Refining a nanobody against a Chlorobiaceae TPR repeat protein

The target is a tetratricopeptide repeat (TPR) protein from Chlorobiaceae, or possibly one domain of it. Its binding site is mostly helical, with hydrophobic side chains lying beside arginines and lysines.

Target sequence: MSGSVQFSTAILLLTLLLTAAEPAAGPLTAEEYYLSGKAKYHLKDYTGAIEDYNRAIELAPEVAKFFGSRGAAKRKLGDKRAAIADAQQAARLGDRQAQRILRFFGYDW

Starting nanobody sequence: QLQLVESGGGLVQAGGSMRLSCAASRNIKGMVSGWHRQAPGKQRELVAKIEDSDASYADSVKGRFTISRDNTKNTVYLQMNSLKVEDTAVYYCAALDEENGELYWGQGTQVTVSS

In silico complex, binder last:
């Protein structure tokens, strides 16, 4: 009985210390979301990767590699039309590899 | 670096069969592999592609051509049956690394179908 109360108190203090130790932590940057998405992609969590790439794109919609990577994850899920659309946006943003790949498959952008 | 080397091309009579091989210099598991062809005076076109075990074909070759991949030999094959004069072209092997968008081409092998 008394051991569980003291255990709960110690956990609360540790949690508060960890929370207090991060008062200056801001939201993730676009690049941090992108790297998180790549990590999920390598774990074959393609849905989670797409969610992170969406966040990266919201924060920096001009970064071609975010669209290229989201397109790759969509293709792994079998969403070929949406994957092509993302590759096309990456190509419009100047991604020369996306441009070559789209020409390879016969798509314009 | 990835190198792709095609072999198996040559002269064949219309209605005949031929198998092309594409030897890769390293493991290509997880890449999209494909065969393209370029006939004289025409643009290069995708003929067949394979990703894992999922294959797809251009309409002009469906039912006649079969793409396959042997990952233990790092080799991609194109079995071409019921060949037509219109299949005369240089055939190129390709591999795409989807994650980084790296695209690799072979130097091509000539297939000539005579009537």

Residues are numbered sequentially along each chain, not by an antibody convention. All structures and binding outcomes here are computed, and none comes from an assay.

At the start, the binder's His36, Leu46, Lys49, Ala94, Leu96, Leu103 and Trp105 gather around target Phe104 and Phe105, while its Glu51 and Glu98 form salt bridges nearby. Each variant is made from, and compared with, the best design so far, called the parent sequence.

With L103V in the binder's CDR3, predicted binding improves. Leucine rests against target Phe104, and valine keeps that contact while adding target Arg100. Elsewhere, target Lys80 pairs with binder Glu51 and no longer sits near the like-charged binder Lys49, though binder Glu99 leaves target Tyr41. The shorter side chain may let the surfaces settle together better. L103V is carried forward.

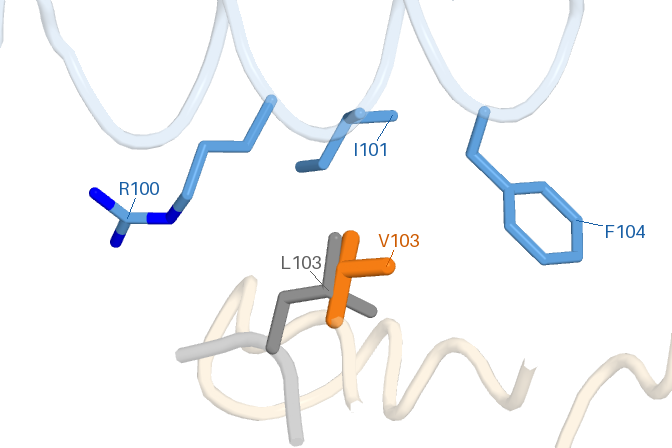
L103V beside target Arg100, Ile101 and Phe104, with the old side chain gray, the new one orange and target residues blue. In every panel, a dashed line is a polar contact in that particular model; the text counts only contacts that most of the models share.

In the presence of G101M, also in CDR3, modelled binding appears essentially unaffected. Glycine only grazes target Gln97 and Ile101, whereas methionine lies against both and makes a backbone hydrogen bond to Gln97. Binder Val103 also reaches Ile101. These added contacts bring no clear benefit, and the parent sequence stays.

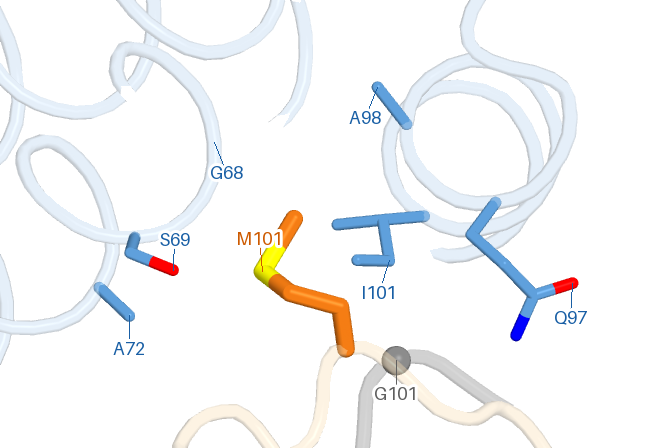
G101M with target Ala72, Gln97 and Ile101 among the surrounding residues.

Variant S33R, in CDR1, shows no real change in predicted affinity. Serine and arginine alike only brush target Phe104, so the long, charged side chain seems to find no partner. Ser33 is retained.

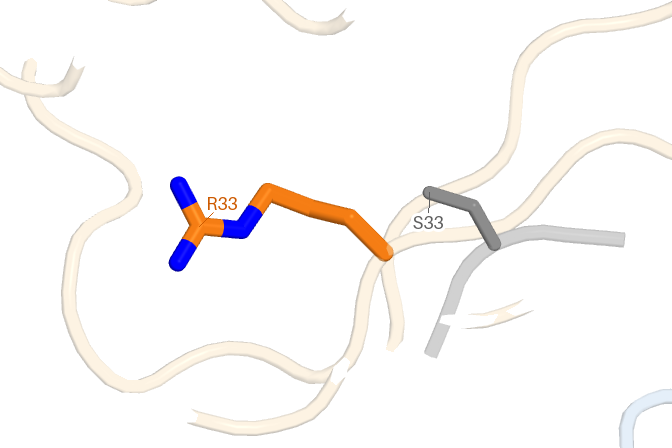
S33R, with no target residue near enough to be drawn.

The CDR3 mutation E98D makes the binder's computed hold much tighter. In the parent sequence, Glu98 touches target Arg75 but lacks the salt bridge it had at the start. Aspartate makes both the contact and the bridge, and binder Val103 gains target Ile101. Being one carbon shorter, aspartate probably places the same negative charge more favorably. E98D joins the parent sequence.

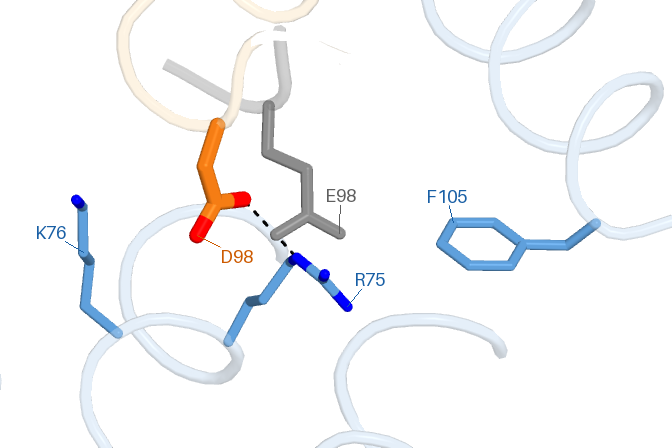
E98D beside target Arg75, Lys76 and Phe105.

With N100T in CDR3, predicted binding holds steady. Both residues make a backbone hydrogen bond to target Gln97, an interaction that should depend little on the side chain. Asn100 stays.

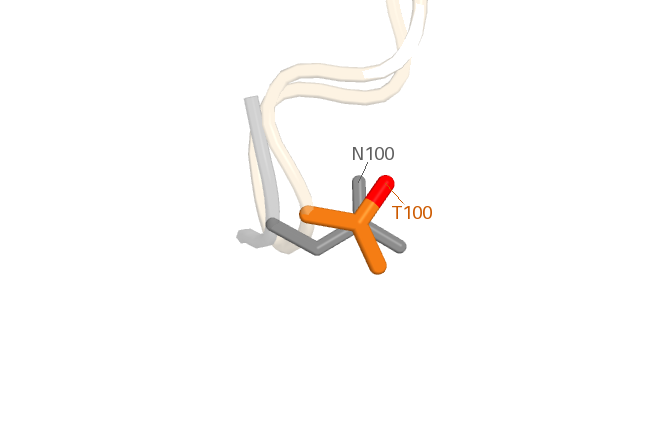
N100T, with no target residue within drawing distance.

In the presence of the CDR1 mutation G34Y, modelled binding appears greatly diminished. Glycine lies at the edge of contact with target Phe104, and the tyrosine variant cannot be placed reliably on the target. There are no new contacts to interpret, but a large ring may simply not fit where there was only a hydrogen. Gly34 is kept.

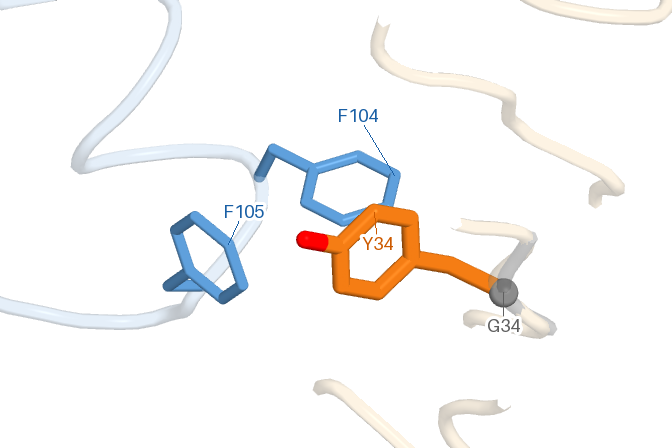
The G34Y variant laid onto the parent's pose, near target Phe104 and Phe105.

Variant G101K shows a loss in predicted affinity and is set aside. Lysine leans on target Gln97 and Ile101, which glycine hardly reaches, but binder Asn100 loses its backbone hydrogen bond to Gln97. Since methionine is tolerated here, that lost bond or the positive charge near a basic site is a likelier cause than length.

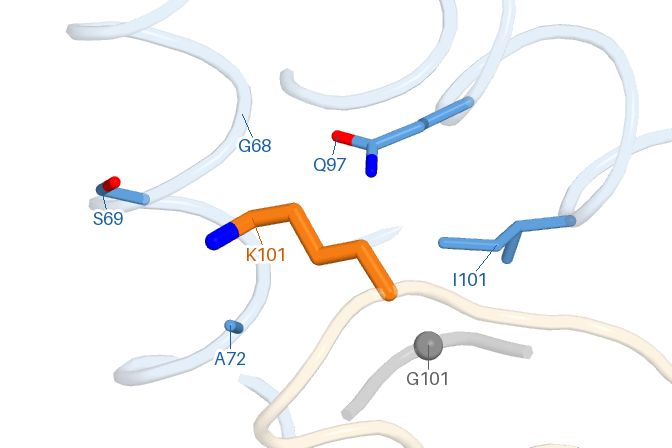
G101K with nearby target residues, including Ala72, Gln97 and Ile101.

The mutation L96F, in CDR3, makes the computed hold much tighter. Leucine already contacts target Ile101, Phe104 and Phe105. Phenylalanine keeps these and extends to target Arg75, while binder Gly101 gains a backbone hydrogen bond to target Gln97. A broad aromatic ring plausibly suits this spot because it can meet both other rings and the flat, charged end of an arginine. L96F is carried forward with L103V and E98D.

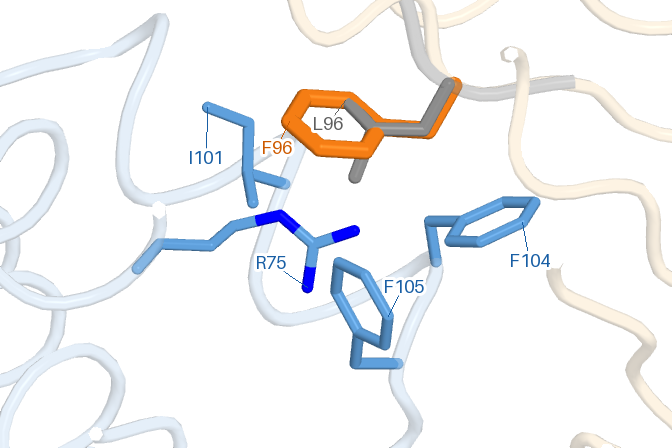
L96F among target Arg75, Ile101, Phe104 and Phe105.

With E51Q in CDR2, predicted binding worsens. Glutamate forms salt bridges with target Arg75 and Lys80, whereas glutamine merely skims them. The two side chains are nearly the same shape, so the comparison points to the negative charge as the useful feature. Glu51 stays.

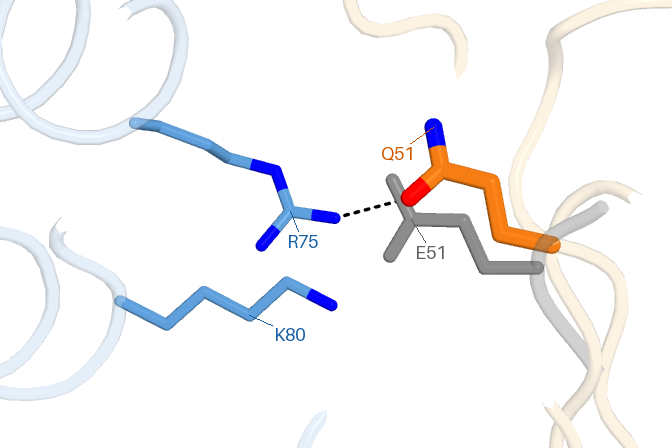
E51Q beside target Arg75 and Lys80.

In the presence of G34L, modelled binding appears sharply diminished. Unlike glycine, leucine presses on target Phe104 and Phe105, and binder Trp105 also meets Phe104. However, binder Val32 loses Phe104, binder Leu46 loses Phe105, and binder Glu51 loses its bridge to target Lys80. Together with G34Y, this suggests that bulk here displaces the neighboring contacts. The glycine remains.

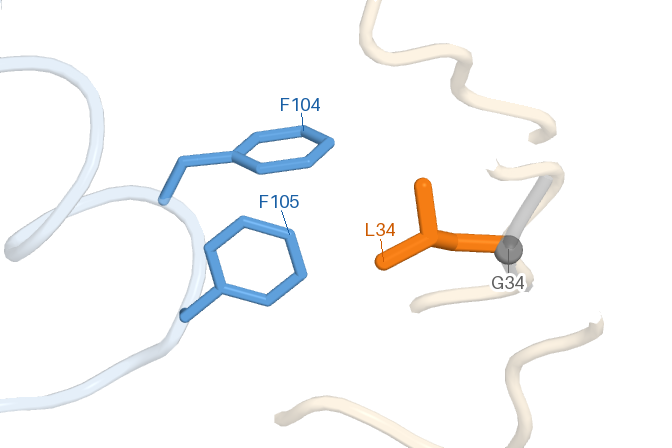
G34L near target Phe104 and Phe105, with the parent binder laid onto the variant's pose.

Variant V103M shows a large loss in predicted affinity. Methionine keeps valine's contacts with target Ile101 and Phe104 and adds target Arg100, and binder Trp105 gains Phe104. Yet binder Leu46 shifts from target Phe105 to Gly106, binder Phe96 leaves target Arg75, and binder Asn100 loses its bond to target Gln97. Valine is favored over both leucine and methionine, which suggests that this position needs a compact side chain. Val103 is retained.

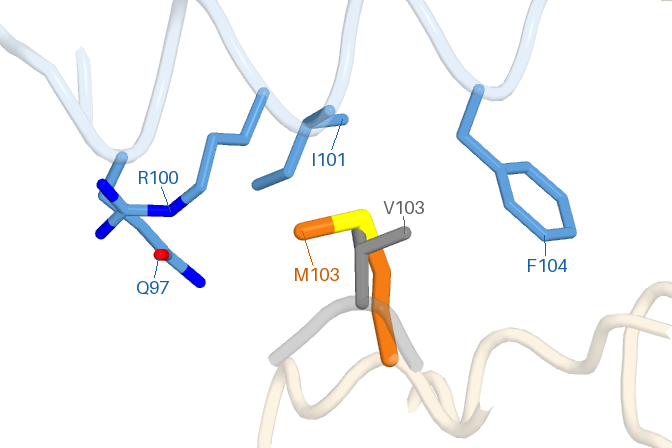
V103M beside target Gln97, Arg100, Ile101 and Phe104.

The mutation S33K leaves the computed hold neither tighter nor looser. Like serine and arginine, lysine makes only glancing contact with target Phe104. This position seems to contribute little, and the parent sequence is unchanged.

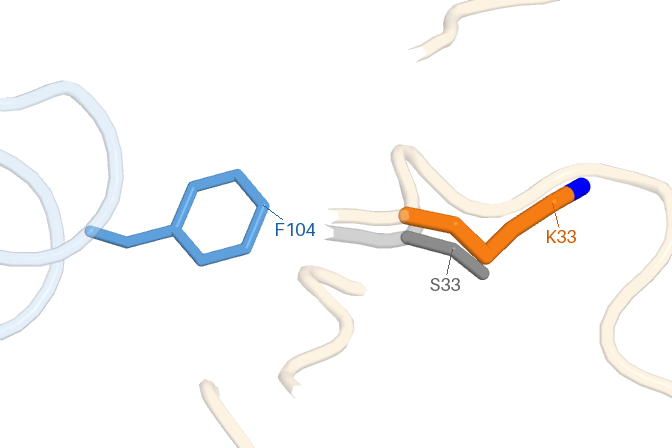
S33K near target Phe104.

With G101F in the binder, predicted binding is about the same. The backbone hydrogen bond to target Gln97 persists, and the ring adds contact with target Ala72 and Ile101. As with methionine, more contact does not translate into a gain, for reasons the structure does not reveal. Gly101 stays.

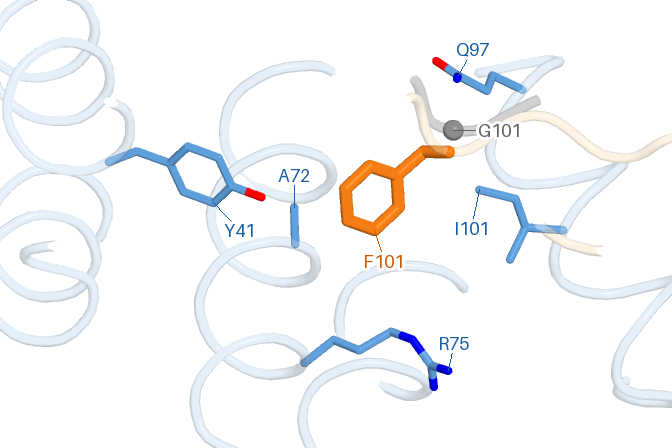
G101F among target Tyr41, Ala72, Arg75, Gln97 and Ile101.

In the presence of F96R, modelled binding appears greatly diminished. Phenylalanine nestles among target Arg75, Ile101, Phe104 and Phe105, whereas the arginine variant yields no trustworthy model of the complex. A positive charge is probably ill suited to a hydrophobic patch bordered by another arginine, though there are no new contacts to confirm this. Phe96 remains.

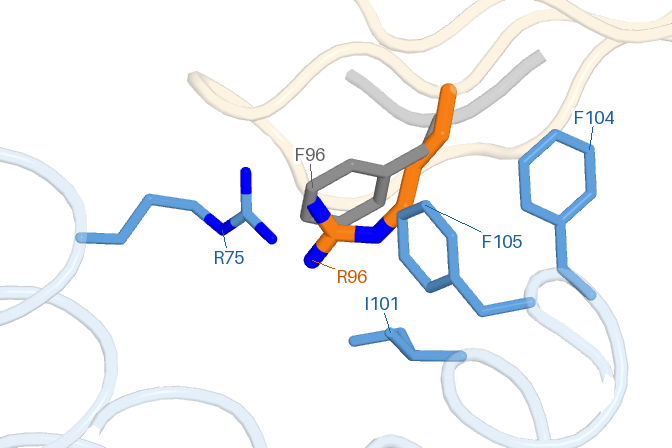
F96R near target Arg75, Ile101, Phe104 and Phe105.

Variant D98V shows a loss in predicted affinity. Aspartate lies against target Arg75 and pairs with its charge, while valine scarcely reaches target Tyr41, Arg75 or Lys76. A short side chain alone is apparently not enough without the acid group, so Asp98 is kept.

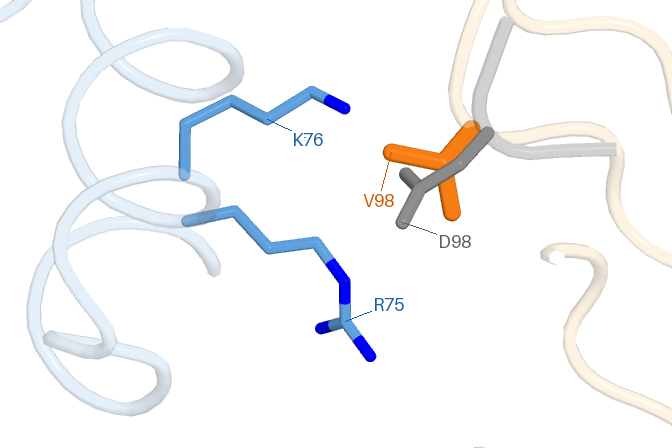
D98V beside target Arg75 and Lys76.

The CDR1 mutation V32F makes the computed hold looser. Valine and phenylalanine both sit against target Phe104 and Phe105, but in the variant, binder Glu51 loses its salt bridge to target Arg75. The larger side chain finds no new partner and may nudge its neighbors out of place. Val32 stays.

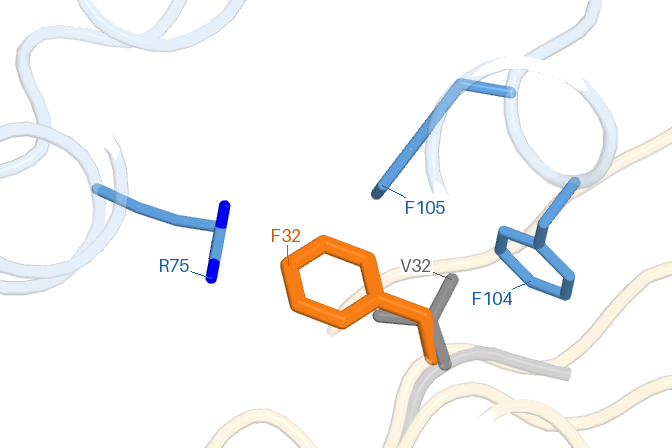
V32F beside target Arg75, Phe104 and Phe105.

With E51Y in the binder, predicted binding worsens. Glutamate's salt bridges to target Arg75 and Lys80 disappear, and tyrosine makes no lasting contact with the target. Binder Asp98 picks up a bridge to target Lys76, which apparently does not compensate. As with glutamine, the missing charge is the likely cause, and Glu51 is retained.

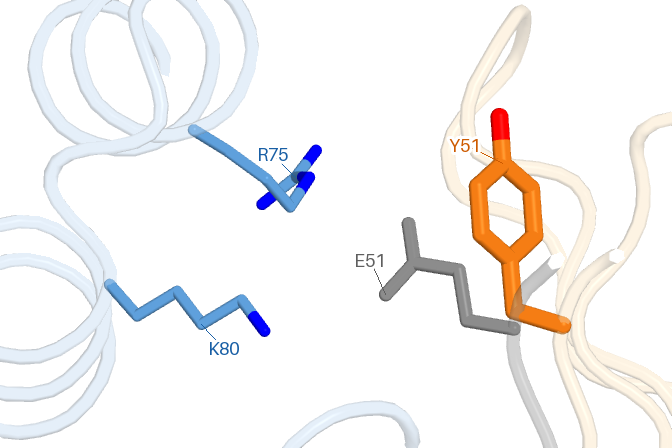
E51Y near target Arg75 and Lys80.

In the presence of V32L, modelled binding appears sharply diminished. Leucine touches target Phe104 and Phe105 as valine does, but binder Phe96 loses Phe104. Both larger residues tried here seem to disturb a neighboring interaction, although the contacts do not establish why leucine costs more than phenylalanine. Val32 is kept.

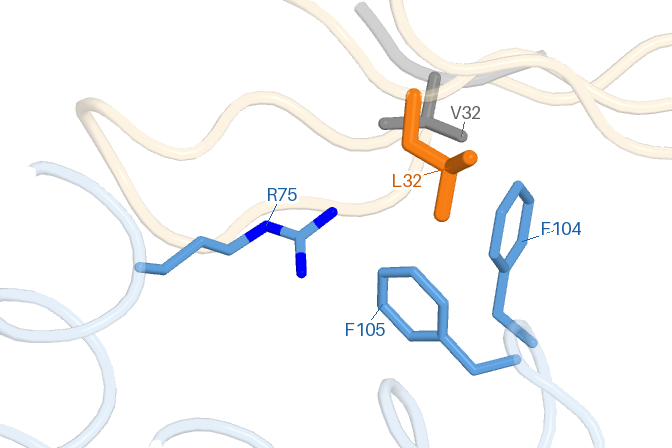
V32L beside target Arg75, Phe104 and Phe105.

The best design overall carries L96F, E98D and L103V. It is predicted to bind far better than the starting nanobody, and its interface is modelled with confidence.

Final nanobody sequence: QLQLVESGGGLVQAGGSMRLSCAASRNIKGMVSGWHRQAPGKQRELVAKIEDSDASYADSVKGRFTISRDNTKNTVYLQMNSLKVEDTAVYYCAAFDDENGEVYWGQGTQVTVSS

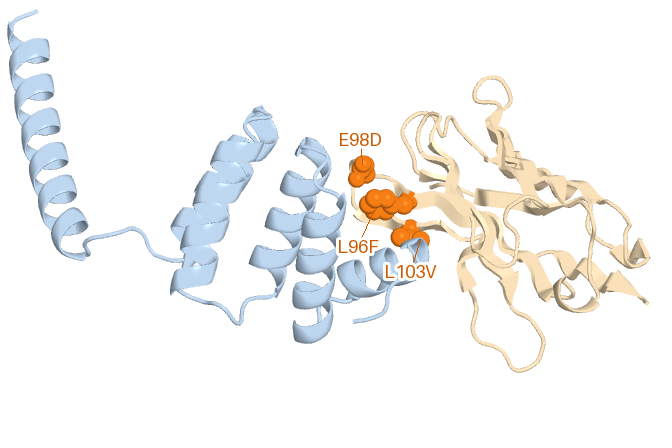
The whole final complex, with the target pale blue, the binder pale orange and the side chains changed by L96F, E98D and L103V as orange spheres.

Against this target, the predictions favor a closely fitted hydrophobic surface around target Ile101, Phe104 and Phe105. On the binder, that means an aromatic ring at position 96, compact valines at 32 and 103, and glycine at 34, with His36, Leu46, Lys49 and Ala94 completing the contact. They also favor acidic side chains facing the adjacent basic residues: binder Glu51 for target Arg75 and Lys80, and aspartate rather than glutamate at binder position 98 for Arg75. Binder Glu99 adds a salt bridge to target Lys76.

Binder positions 100 and 101 make backbone hydrogen bonds to target Gln97 and, like position 33, tolerate some substitution without predicted gain. The changes to avoid, according to the predictions, are extra bulk at binder positions 32, 34 and 103, loss of the negative charge at 51 or 98, and a positive charge at 96 or 101.